Researcher: The target is the bacterial protein RedB: MPIDRVTPRAARGIFVLWLAVVGAGMGALWKYAQTPGPAAKAPDLWPKSSRIARDTRQPTLMLFAHPRCACSRATIGELAILMAHVQQRVAVHVLFYRPSRIDEGWTQTDLWRSAAAIPGVAVDADEDGAEATLFGSTVSGQALLYGADGRLRFNGGMTSARGHSGDNDGRSALTALLMDGASAQAVGTPVFGCSLRDLSAP

The starting binder is a nanobody: QVQLVESGGGLVQPRGSLRLSCAASGFTSPIFYYSWYRQAPGKEREMVSTILVASDSKNYSDSVKGRFTISRDNAKNTVYLHMNSLKPEDTAVYYCNAFTPDENPWGQGTQVTVSS

This is the structural model for those sequences.
Amino acid sequence: MPIDRVTPRAARGIFVLWLAVVGAGMGALWKYAQTPGPAAKAPDLWPKSSRIARDTRQPTLMLFAHPRCACSRATIGELAILMAHVQQRVAVHVLFYRPSRIDEGWTQTDLWRSAAAIPGVAVDADEDGAEATLFGSTVSGQALLYGADGRLRFNGGMTSARGHSGDNDGRSALTALLMDGASAQAVGTPVFGCSLRDLSAP
Amino acid sequence: QVQLVESGGGLVQPRGSLRLSCAASGFTSPIFYYSWYRQAPGKEREMVSTILVASDSKNYSDSVKGRFTISRDNAKNTVYLHMNSLKPEDTAVYYCNAFTPDENPWGQGTQVTVSS
Repeated sequence: MPIDRVTPRAARGIFVLWLAVVGAGMGALWKYAQTPGPAAKAPDLWPKSSRIARDTRQPTLMLFAHPRCACSRATIGELAILMAHVQQRVAVHVLFYRPSRIDEGWTQTDLWRSAAAIPGVAVDADEDGAEATLFGSTVSGQALLYGADGRLRFNGGMTSARGHSGDNDGRSALTALLMDGASAQAVGTPVFGCSLRDLSAP
Repeated sequence: QVQLVESGGGLVQPRGSLRLSCAASGFTSPIFYYSWYRQAPGKEREMVSTILVASDSKNYSDSVKGRFTISRDNAKNTVYLHMNSLKPEDTAVYYCNAFTPDENPWGQGTQVTVSS
């Protein structure tokens, strides 16, 4: 059987089509890479079933952290910077994931102690991620700010990921909200970090 | 090499005073805060006081409020713990701790002994 030879125009057409498909594919991947990571599906109002008592006189900041993840160190550092400026304007709770079948030493790490050392910060264990589930958080470094009225004001992260999520600065947004007052709608930033429930995290 | 060196510990009588110093050196990252911890024999290490570098905001454990004061000297990269009205229960090894983006090192500790 003769092998059909592609004409120079047909070969050029196939090559041009191939370049267009590759270019479209790379463009789609670029757009997908520029899409912000999933934010917490946090309730618009403070969940009544939370064991954390919301402060009714000032905003409450909830921070969900993995006790053994390097991303938690960066988040705690940004929290220390924030608290240097806003300590008297916010109630802060850092919730460290704790699996119920693992001893306390797994959760009460140097990162736990470092967060607890920050003036104005309360640190708690989150048994099996029960609070994280209520607040819809799955990523270490998730910050949620609720106003004194119980409404969600901020949903995002306070750190730049290693690949940088762009120019968003969640700490700057939180500072502005706490110093200048709330807007009608919640402010959001990308969250980049480890899975909150990762038992194998280093 | 990052280093925290405590000094100023010693033997003191009840109601006496001591000043502990912690000199920081070799840090390439900014220090966000300093903390003093203490560990009495047979007890877990406990936080005593923290000072935030950016604002000098301070925190004290309930057991030392009103008796101890934390302070810093920016020019010397040194943090102090001024301990007044000392009690026998303040007897412990006192540790300096610093927190940076990269690390959270400890000093070697300095012994404080309040005799009865």

Where is the site?

Modeller: On a mostly helical surface of RedB, spanning parts of R73 to H85 and D110 to A117, with loop residues Q87, I118, P119 and S165. Numbering is sequential along each chain, with no antibody scheme. All structures and outcomes here are computed, not measured. Each variant is built on and compared with the reference, the best design so far.

Researcher: Is N59F, in the binder's CDR2, worth making?

Modeller: Probably not; binding is predicted to fall. An aromatic ring replaces a small amide, but neither design has a reliable pose, so contacts can't explain why.

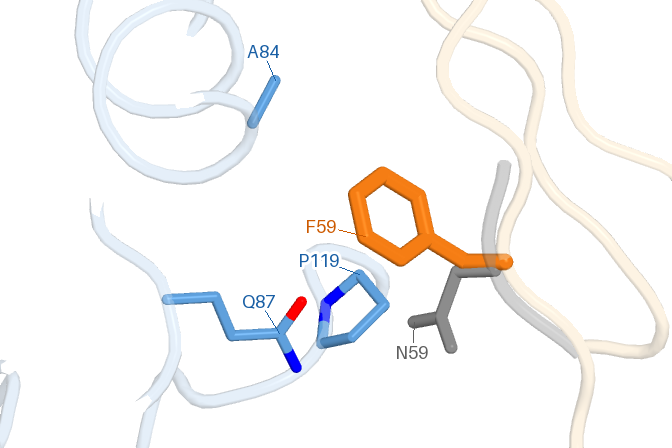
N59F near target A84, Q87 and P119, with the old binder laid onto the new pose (old side chain gray, new orange, target blue). In every panel, a dashed line is a polar contact in that particular model; the text goes by what most predictions agree on, which may be fewer bonds.

Researcher: Is the variant with P101A and E103G in CDR3 worse than the reference?

Modeller: No, it is predicted to bind far better, and both edits are kept. A defined pose appears, with the G103 backbone hydrogen-bonding to target R73 and A101 grazing that arginine. Removing proline and introducing glycine may let the loop settle, though neither edit is isolated.

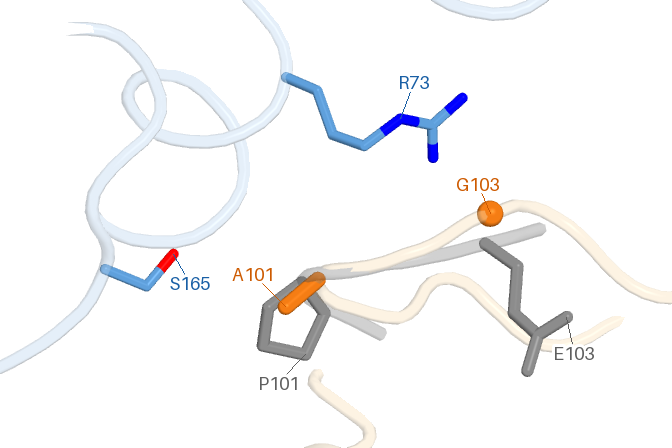
P101A and E103G beside target R73 and S165.

Researcher: Would Y33F in CDR1 make it bind any differently?

Modeller: Yes, far more strongly in the predictions, so this becomes the reference. Tyrosine hydrogen-bonds to the target's S114 backbone and lies against S114, A117 and I118. Phenylalanine nestles against target A80, S114 and I118, while binder F99 gains contact with target L111. This largely nonpolar patch seems to suit a ring without the hydroxyl.

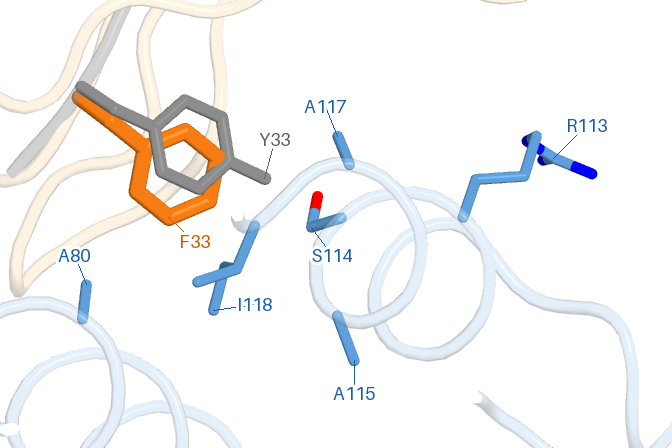
Y33F among target A80, S114, A117 and I118.

Researcher: Tell me whether F32D in CDR1, with N104S in CDR3, affects binding.

Modeller: It seems to: predicted binding weakens sharply. In the reference, F32 covers target G77 and I81, and N104 hydrogen-bonds to target R73. The variant has no dependable pose. A carboxylate probably suits the nonpolar surface poorly, but this pair can't separate the edits.

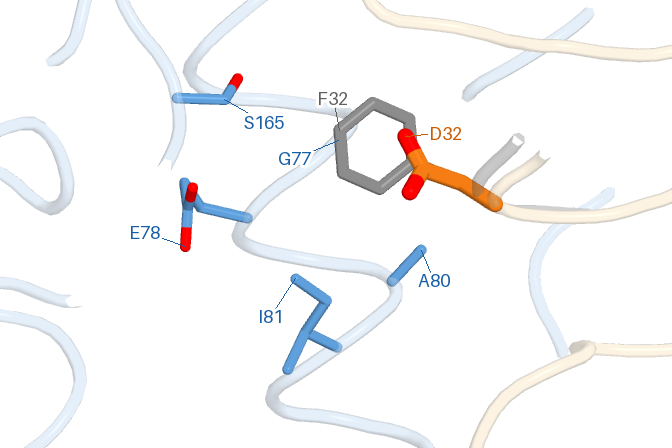
F32D laid onto the earlier pose, near target G77, E78 and I81.

Researcher: How about N104A alone? Worth it?

Modeller: Not for binding; essentially no change is expected, and the reference stays. Alanine gives up the hydrogen bond and only brushes target R73, so that bond appears dispensable.

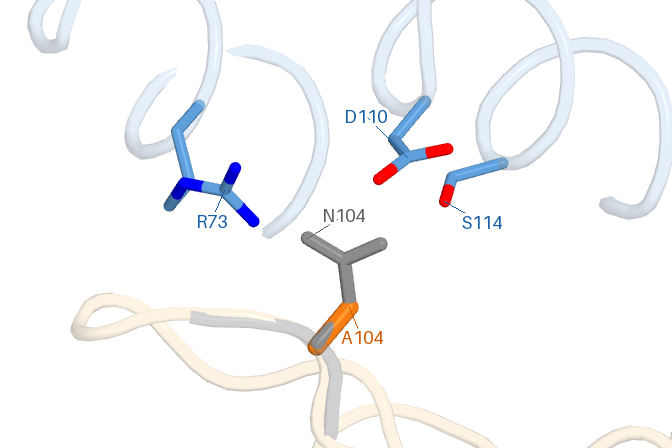
N104A near target R73, D110 and S114.

Researcher: Is a variant with S57L in CDR2 and G103L in CDR3 worse?

Modeller: No, it is predicted to be about equivalent, and isn't kept. Binder position 57 trades a hydrogen bond to target Q87 for packing against Q87 and P119. L103, like glycine, hardly meets target R73, and binder N104 loses its bond there. These changes may cancel, or each may matter little.

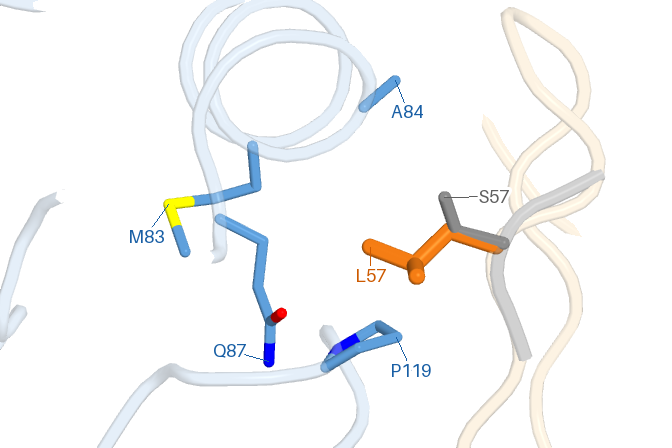
S57L beside target Q87 and P119.

Researcher: Would F33A with N104S change binding?

Modeller: Yes, it is modelled as far weaker. No reliable pose remains to show the reference's contacts, F33 with target A80, S114 and I118, and N104 with target R73. Losing the ring could leave a gap, though both edits are in play.

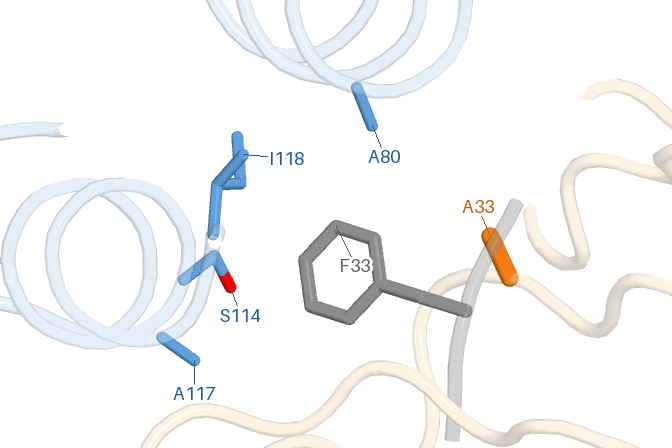
F33A, from the paired edits, with target A80, S114 and I118.

Researcher: Tell me whether F33A matters by itself.

Modeller: It seems to: predicted binding is again far weaker, with no settled pose. This edit alone is enough, presumably because a methyl group can't span target A80, S114 and I118 as the ring does.

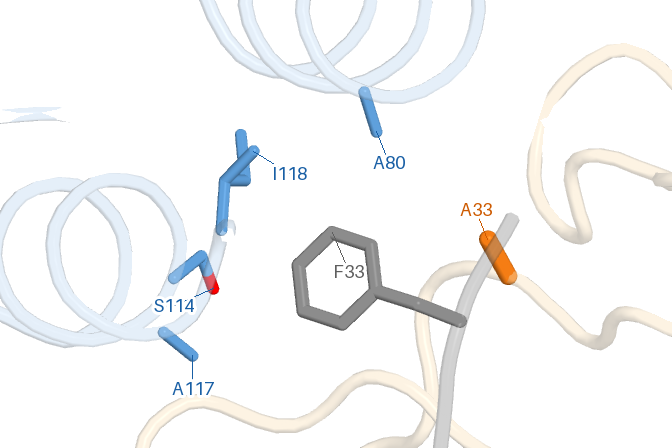
F33A alone, with target A80, S114, A117 and I118.

Researcher: I'm considering S55P in CDR2, with F99M and G103S in CDR3. Worthwhile?

Modeller: Probably not; a large drop is predicted. F99 rests on target R73, I76, G77, L111 and S114, whereas methionine misses G77 and L111. P55 touches target A84 and H85 but can't donate serine's hydrogen bond to the A84 backbone. Binder position 103 still just skims target R73.

Elsewhere, binder T50 loses its bond and packing with target A117, L52 swaps target M83 for A80, and F32 gains target A74 and S165. The interface seems to shift unfavorably, with no single edit identifiable as the cause.

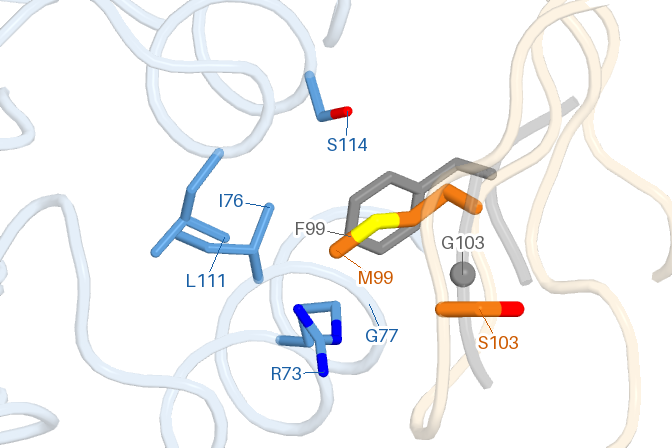
F99M and G103S near target R73, I76, G77 and L111.

Researcher: Is the variant combining L52K and S57K in CDR2 with F99Y worse?

Modeller: Yes, far worse by prediction, and its placement is uncertain. In the reference, L52 sits against target M83, A84 and P119, S57 bonds to target Q87, and F99 lies across the helices. Burying lysine's charge in place of L52 could be costly, but the other edits may contribute.

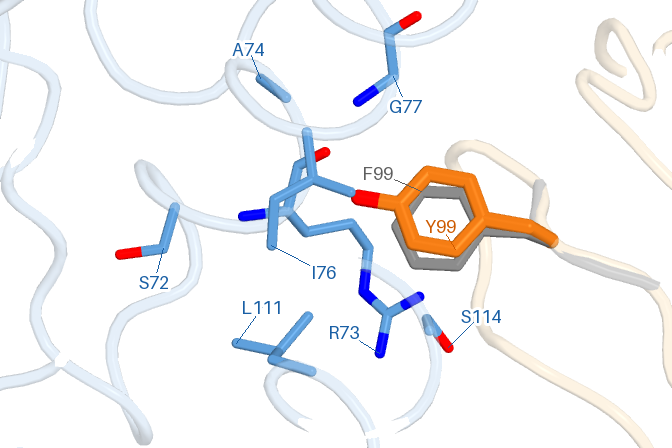
F99Y, from the triple variant, laid onto the earlier pose near target R73, I76 and L111.

Researcher: Would F32S, S55L and T100N, one in each CDR, alter binding?

Modeller: Yes, it is expected to be much weaker, and no clear pose emerges. The edits remove the ring covering target G77 and I81 and the hydroxyl bonding to target A84, while T100 has only a glancing contact with target R73 to lose. Their shares are unresolved.

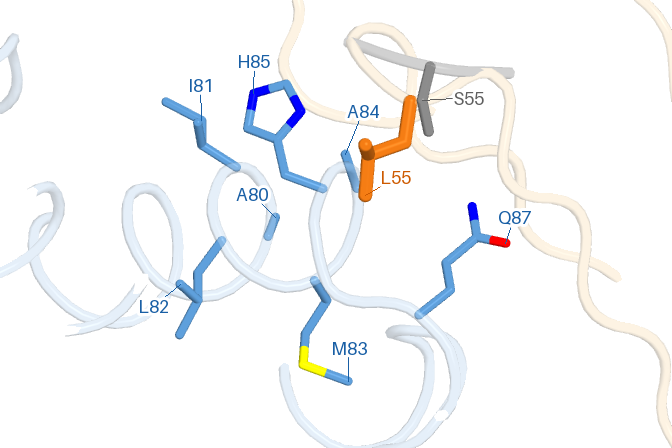
S55L laid onto the earlier pose, near target A84 and H85.

Researcher: Tell me whether L52F has an effect.

Modeller: It appears to: computed binding falls steeply, without a trustworthy pose. Phenylalanine is still hydrophobic, so the space leucine occupies by target M83, A84 and P119 probably selects for shape too.

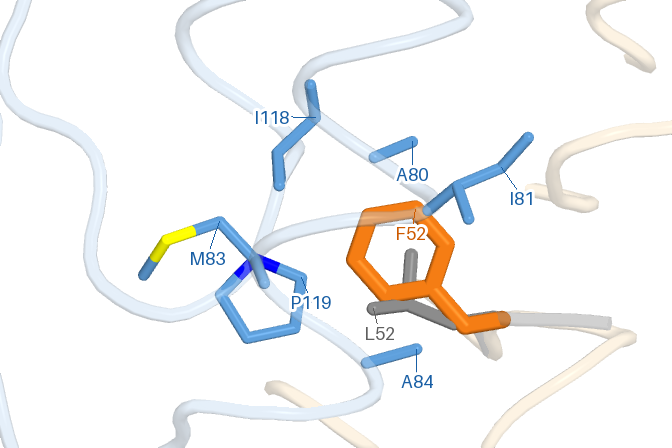
L52F laid onto the earlier pose, among target M83, A84 and P119.

Researcher: Is L52V with G103D worth trying?

Modeller: Probably not; binding is predicted to fall a long way. Valine keeps contact with target P119 but loses M83 and A84, and binder S55 loses its bond to target A84. D103 makes a backbone hydrogen bond to target R73, which glycine only grazes in the reference. Valine may be too short, though its effect isn't isolated.

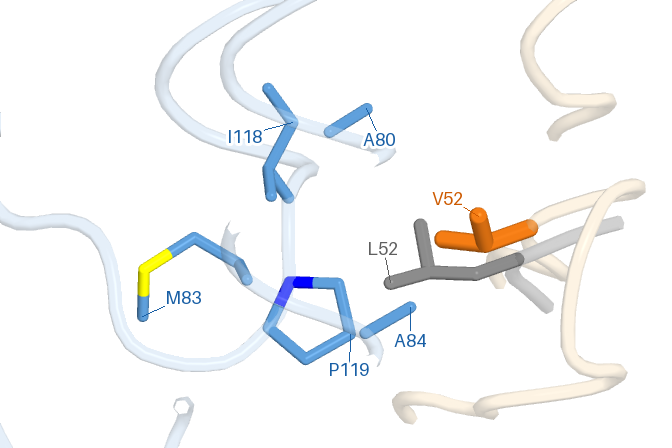
L52V among target M83, A84, I118 and P119.

Researcher: Is F99Y alone worse than the reference?

Modeller: Yes, predicted binding is worse. Tyrosine adds a hydrogen bond to the target's R73 backbone and keeps the other packing, except with L111. Accommodating the hydroxyl may draw the ring away from that leucine.

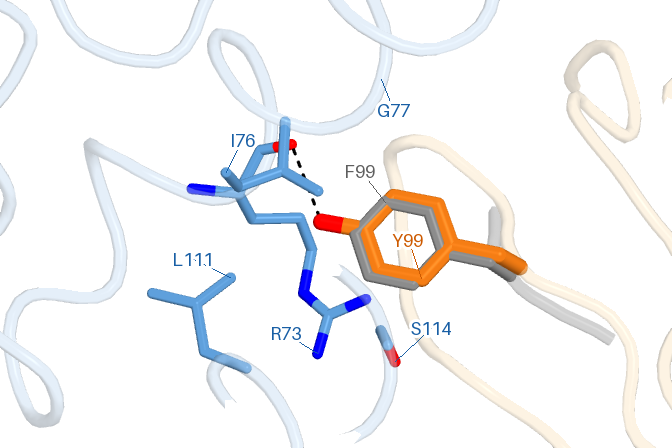
F99Y alone, with target R73, I76, G77, L111 and S114.

Researcher: Would P30G in CDR1, with S57A and N104S, make any difference?

Modeller: Yes, binding is predicted to be stronger, and all three carry forward. S104 hydrogen-bonds to target R73 and D110, where asparagine bonds only to R73. A57 gives up the bond to target Q87 and lightly touches A84, Q87 and P119. Binder position 30 has no persistent contact either way. The D110 bond is a plausible contributor, but loop flexibility could also matter.

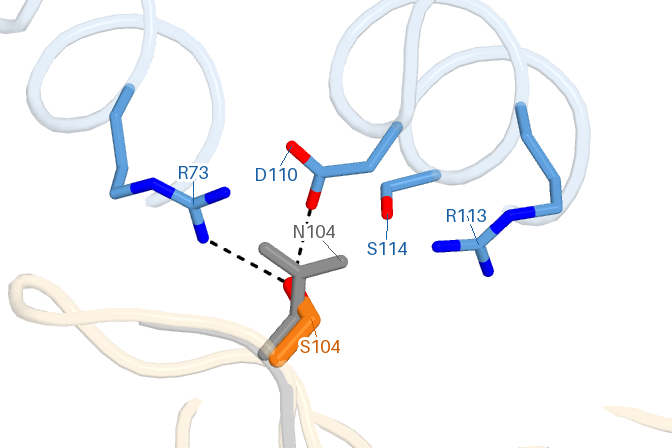
N104S beside target R73, D110, R113 and S114.

Researcher: Tell me whether F32S, with N97R and T100P in CDR3, affects binding.

Modeller: It seems to: modelled binding weakens greatly, and the pose becomes unreliable. Serine removes the ring from target G77 and I81. Proline may disturb the backbone through which T100 now bonds to target R73, and arginine adds bulk and charge where N97 has no stable target contact. Any of these could contribute.

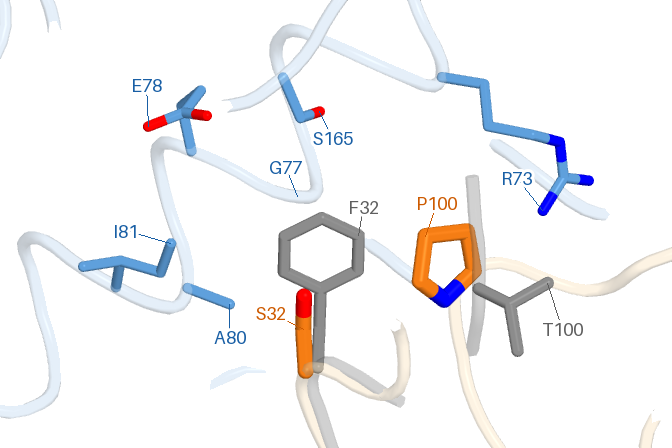
F32S and T100P laid onto the earlier pose, near target R73, G77 and I81.

Researcher: Which design comes out best overall?

Modeller: The one carrying P30G, Y33F, S57A, P101A, E103G and N104S. It has a confidently modelled interface and is predicted to bind far better than the start.

Its sequence is: QVQLVESGGGLVQPRGSLRLSCAASGFTSGIFFYSWYRQAPGKEREMVSTILVASDAKNYSDSVKGRFTISRDNAKNTVYLHMNSLKPEDTAVYYCNAFTADGSPWGQGTQVTVSS

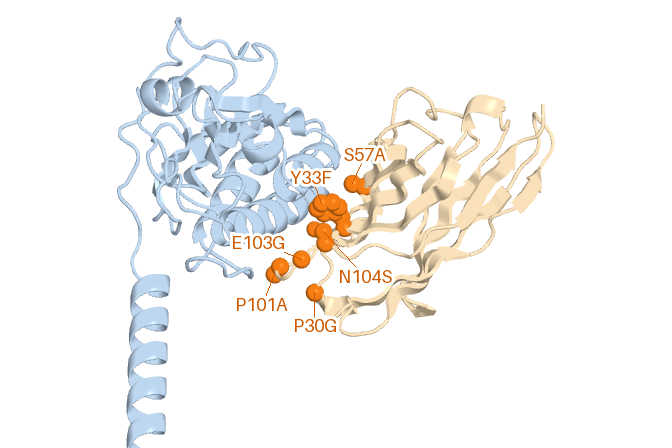
The whole final complex, with the target pale blue, the binder pale orange and side chains that differ from the start as orange spheres.

Researcher: What does this target want from a binder?

Modeller: The predictions favor closely fitted nonpolar side chains: phenylalanine at binder position 33 against target A80, S114 and I118, phenylalanine at 99 reaching target I76 and L111, and leucine at 52 against target M83, A84, I118 and P119. F32 on target G77 and I81 also looks important, though it is never edited alone.

Around these, the favored design uses small residues for hydrogen bonds. T50 and S55 bond to the target backbone at A117 and A84, the T100 and G103 backbones to target R73, and S104 to target R73 and D110. Binder N59 rests on target P119, and framework Y37 on target R113.

Binder positions 57, 103 and 104 tolerate some variety. The predictions argue against hydroxyls on the rings at 33 and 99, alanine at 33, and phenylalanine at 52 or, in the starting design, at 59. Less certainly, they disfavor small polar residues at 32 and a shorter or charged side chain at 52. An added hydrogen bond doesn't appear to make up for disturbed packing.